# Varying a minibinder at the pocket of a cupin protein

The target is a quercetin dioxygenase-like cupin family protein from the Bacteroidota/Chlorobiota group. Its binding site is a pocket built from β-strands and bordered by loops, and the binder is a helical miniprotein of 76 residues.

Target sequence: MEQIINEIFEKGNQITNGYFTGNAFLNLLQEKDENNDFALGNVTFESGARTNWHTHPRGQVLIITDGTGIYQERGQVAQLIKKGDIINIPEDVEHWHGASAVSGMIHIAITNYKDEENVTWLQAVSEEEYAIANKQIQR

Starting binder sequence: RTEREERRARFSPKAKAFVEFVRNMRGSYAAHIGELVRQLRELSGADLLGLIVEVEERGLPHADEVRFLIRQLLII

In the starting model, the binder's C-terminal tail, I75 and I76, reaches in among the target's strands. Just before it, helix 5 runs past target N13 to Y19, a loop that helix 3 also touches. Helix 4 meets another target loop around E116 and E117.

All structures and binding effects described here come from computation, with no measurement behind them. Each design is made from the current lead, the best-ranked variant so far, and compared with it.

## The tail and helix 4

The first design carries I76A, and it outperforms the starting binder in silico. Isoleucine at the tip of the tail lies against target Q60, H97 and A109, whereas alanine sits by H54 and W121. The change of partners suggests that a smaller residue lets the tip settle differently in a partly polar pocket. This design becomes the current lead.

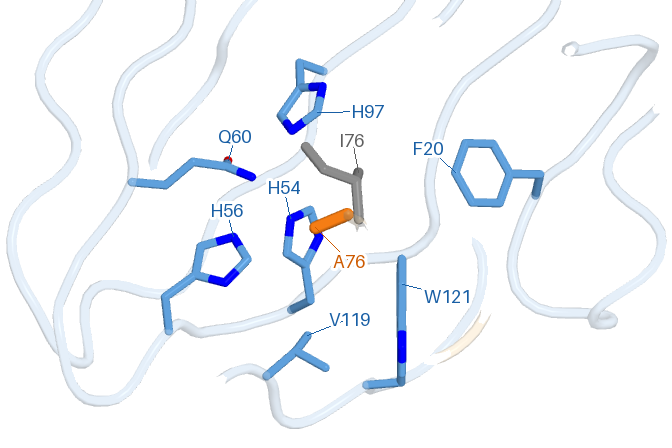
I76A near target H54, Q60, H97 and W121, with the old side chain in gray, the new one in orange and target residues in blue. The close-ups each come from a single predicted structure, whose polar contacts are dashed; the description keeps to bonds found in a majority of the models.

G45Y, in helix 4, brings a large predicted loss. The glycine's backbone hydrogen-bonds to target E117, while the tyrosine variant cannot be placed with confidence. Glycine permits close approaches and unusual backbone angles, either of which a bulky ring might prevent. G45 stays.

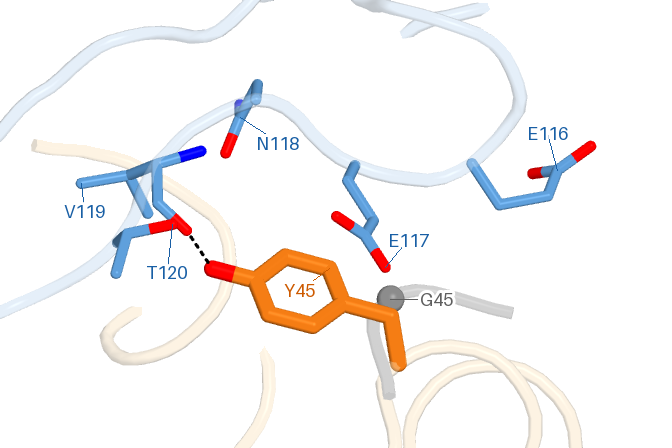
G45Y beside the target stretch from E116 to T120.

With I75Y in the tail, predicted affinity decreases. Isoleucine rests on a hydrophobic patch formed by target L26, L28 and A39. Tyrosine keeps those neighbors and also reaches E31 and L40, so touching more of the target is no guarantee of a better fit. The contacts leave the loss unexplained, and the substitution is set aside.

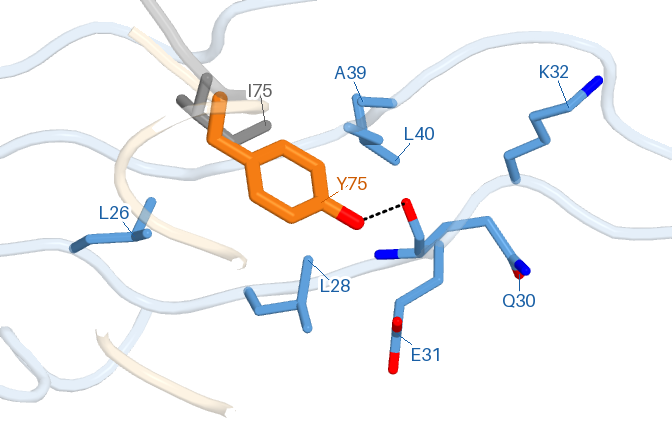
I75Y among target L26, L28, E31, A39 and L40.

Back in helix 4, L49V is predicted to destabilize the complex. Leucine spans target K32, Y113 and E116, and the valine variant has no reliable pose. Valine is shorter and less comfortable in a helix, so lost reach or local strain could be responsible. The current lead keeps L49.

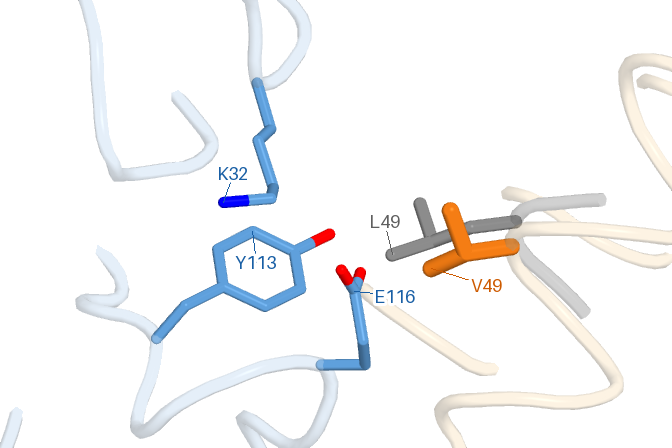
L49V with target K32, Y113 and E116.

## The pocket and the N17 loop

A76L underperforms the current lead in silico. Alanine touches target H54 and W121, but where leucine would sit is uncertain. Both leucine and isoleucine now rank below alanine, which suggests that the pocket has little use for extra hydrophobic bulk here. A76 is retained.

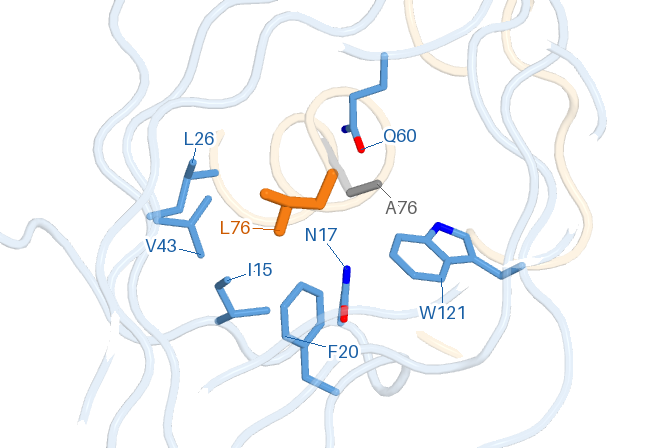
A76L with target F20, L26, V43, Q60 and W121.

Q72L, in helix 5, lowers predicted affinity sharply. Glutamine lies against target I15 and N17, hydrogen-bonds to the backbone of T16 and N17, and bonds to N17 through its own backbone as well. The variant yields no trustworthy pose, but a leucine side chain cannot form hydrogen bonds, so the likely cost is a polar anchor on this loop. Q72 stays.

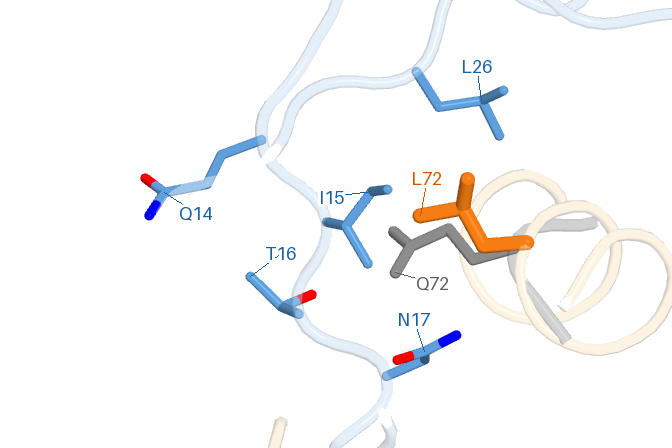
Q72L, laid onto the earlier design's pose, beside target I15, T16 and N17.

At the tip of the tail, A76K is predicted to destabilize the complex severely. Alanine's fit against target H54 and W121 gives way to a placement too uncertain to interpret. Lysine probably shares the size problem of leucine and isoleucine, and may add the cost of burying a charge. Alanine remains.

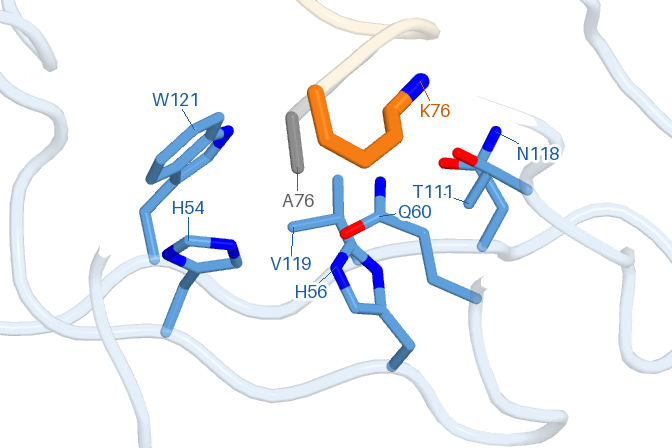
A76K among target H54, H56, Q60 and W121.

L73F, in helix 5, produces a large predicted gain. Like leucine, phenylalanine contacts target N17 and Y19 and hydrogen-bonds to W121 through its backbone. Elsewhere, binder R41 stops packing against target G18, and binder I75 loses touch with L28. The ring may sit well beside Y19, but the unchanged partners offer no clear reason for so large an effect. This design is the new lead.

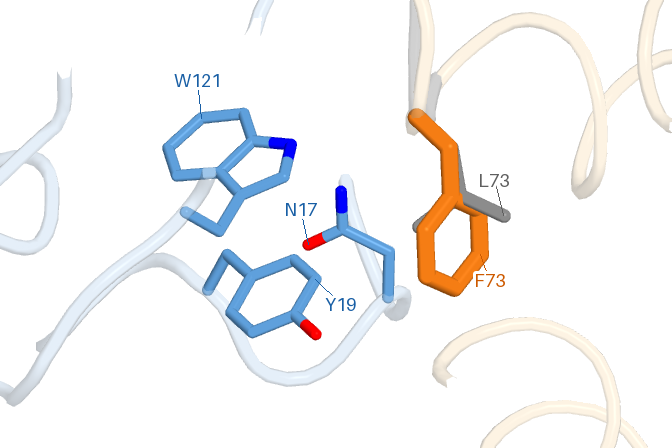
L73F next to target N17, Y19 and W121.

## Around the rim of the site

The pair R41Y+A46I underperforms by a wide margin in silico. In helix 3, tyrosine keeps arginine's contact with target Y19 but loses its hydrogen bond to the G18 backbone. In helix 4, isoleucine still touches target E116 but lacks alanine's backbone hydrogen bonds to E116 and E117. Binder I75 also trades target G41 for L28. With both substitutions made together, the loss cannot be assigned to either, and neither is kept.

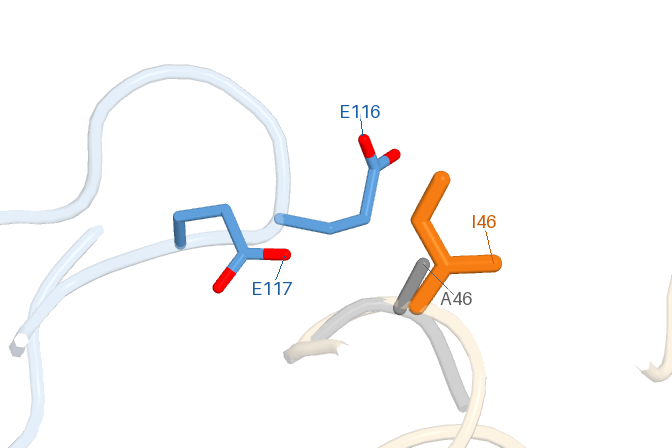
The A46I substitution beside target E116 and E117.

A46Y on its own gives a predicted loss. Tyrosine, like isoleucine, stays against target E116 while the backbone hydrogen bonds to E116 and E117 disappear, and binder I75 again loses target G41. A larger side chain plausibly holds the binder's backbone away from this loop. The current lead keeps A46.

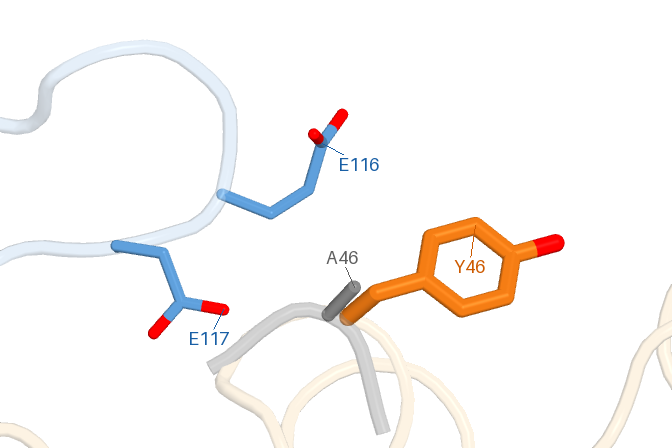
A46Y beside target E116 and E117.

Predicted affinity decreases with F68Y in helix 5. Phenylalanine touches target N13 and L26, while tyrosine keeps only N13. Binder Q72 picks up a hydrogen bond to the target's Q14 backbone, evidently without making up the difference. The added hydroxyl may draw the ring away from hydrophobic L26, and F68 is retained.

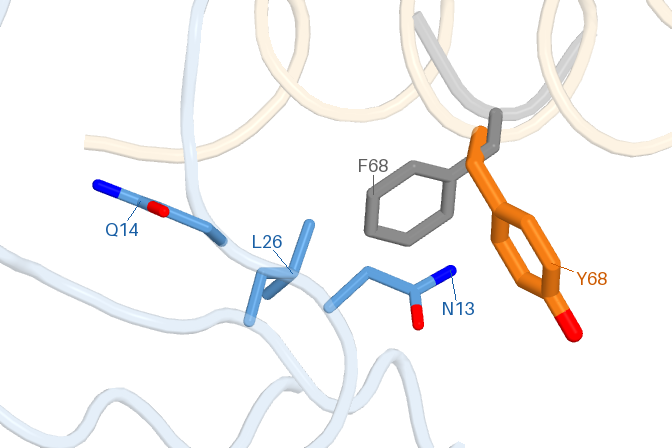
F68Y near target N13, Q14 and L26.

L74F, at the end of helix 5, is predicted to stabilize the complex. Leucine offers only a backbone hydrogen bond to target N118. Phenylalanine preserves it and adds packing against Y113 and N118, probably covering surface that leucine leaves unused.

Neighboring contacts shift too. Binder A46 loses its backbone bond to target E117, binder L49 leaves Y113, and binder I75 exchanges G41 for L28. The design takes over as the current lead.

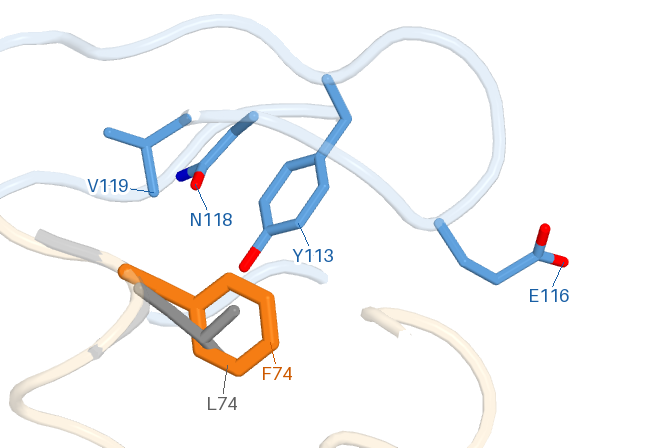
L74F with target Y113, E116, N118 and V119.

## The T16 to Y19 stretch and the neighboring strands

With I33E+I75Y, predicted affinity increases. In helix 3, isoleucine only grazes target T16, whereas glutamate packs against it and forms a hydrogen bond, a natural match for a polar threonine. In the tail, tyrosine keeps target L26, L28 and A39 and adds L40 and G41. Binder F68 also gains contact with L28.

It is tempting to credit E33, since I75Y alone underperforms in the earlier design. That design lacks F73 and F74, however, and its tyrosine sits differently, touching target E31 and missing G41. The gain therefore belongs to the pair, and both substitutions enter the current lead.

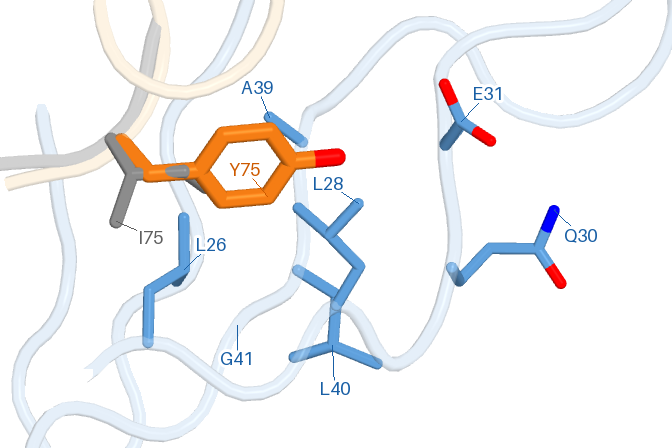
The I75Y substitution among target L26, L28, A39, L40 and G41.

V37A, in helix 3, leaves predicted affinity about where it is. Alanine touches target N17 just as valine does, although binder R41 loses its hydrogen bond to the G18 backbone. Valine's extra bulk seems to matter little, and the current lead is unchanged.

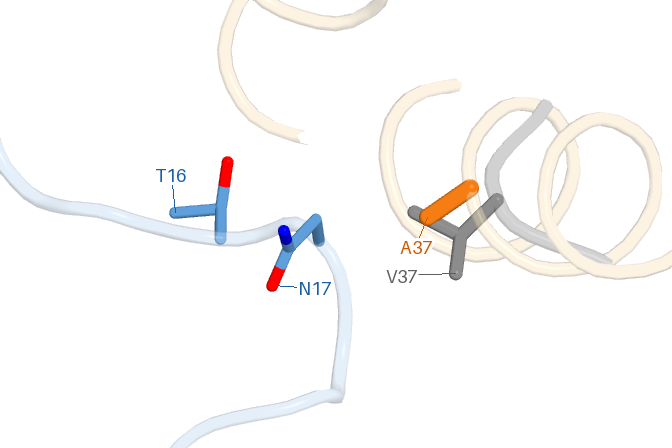
V37A near target T16 and N17.

R41A performs on a par with the current lead in silico. Arginine hydrogen-bonds to target Y19 and the G18 backbone and lies along Y19, which alanine scarcely reaches. Those bonds may only repay the cost of ordering a flexible side chain and taking it out of water. With no advantage to the swap, R41 stays.

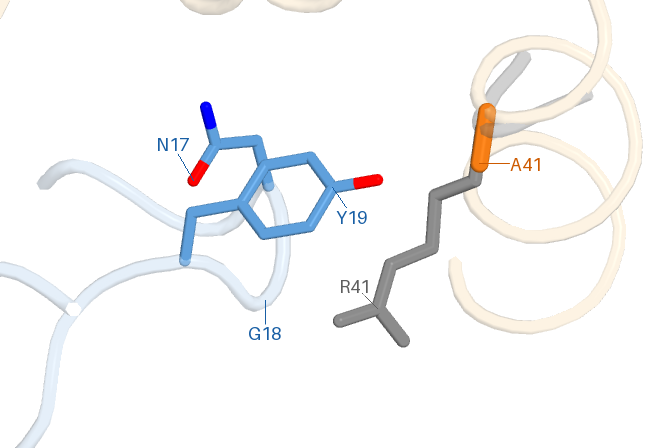
R41A beside target N17, G18 and Y19.

F73T, in helix 5, brings no clear predicted gain or loss. Threonine keeps the backbone hydrogen bond to target W121 but gives up the packing against N17 and Y19. Binder R71 also stops packing against target E31, and binder Q72 loses its backbone bond to N17.

The contacts do not reconcile this with the large gain from L73F. Substitutions adopted in between may have made the ring dispensable, though no design tests that directly. F73 is retained.

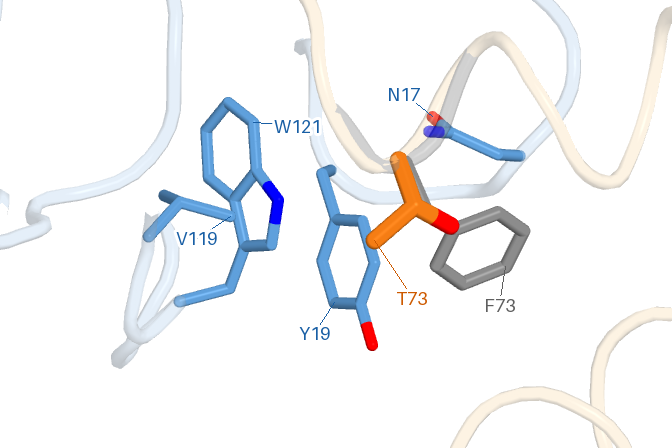
F73T with target N17, Y19, V119 and W121.

## The whole interface

The best design overall carries I33E+L73F+L74F+I75Y+I76A. It far outperforms the starting binder in silico, and its interface is predicted with confidence.

Its sequence: RTEREERRARFSPKAKAFVEFVRNMRGSYAAHEGELVRQLRELSGADLLGLIVEVEERGLPHADEVRFLIRQFFYA

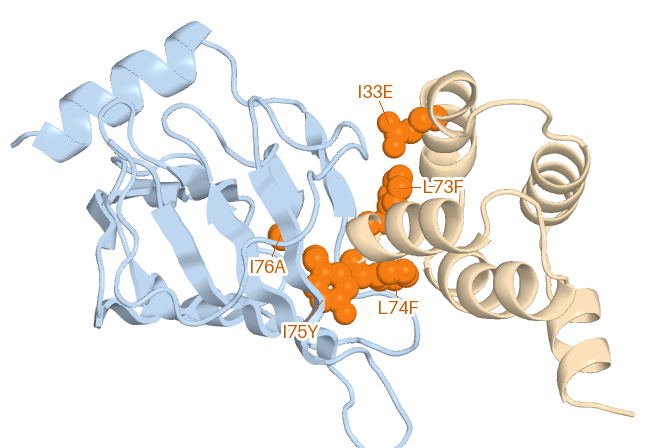
The whole final complex, with the target in pale blue, the binder in pale orange and the side chains that differ from the start as orange spheres.

In the pocket, the predictions favor a small residue at binder position 76. Alanine, next to target H54 and W121, ranks above isoleucine and leucine and far above lysine. Just outside, they favor aromatic packing, with binder F74 against target Y113 and N118, and binder F68, without a hydroxyl, against L26. Binder Y75 suits the hydrophobic strand surface in the company of E33, F73 and F74, but is disfavored in the design lacking them.

On the loops, the predictions favor polar anchors and a close approach. Binder Q72 should keep its hydrogen bonds to the backbone of target T16 and N17, with E33 offering T16 another polar partner. Binder positions 45 and 46 should stay small beside target E116 and E117, and position 49 does better with leucine than valine. At position 73, phenylalanine ranks far above leucine, although threonine matches it in the best design, where positions 37 and 41 each tolerate alanine.

The changes to avoid, on these predictions, are bulk or positive charge at the tip of the tail, large side chains against the target's E116 loop, and a hydrophobic replacement for binder Q72.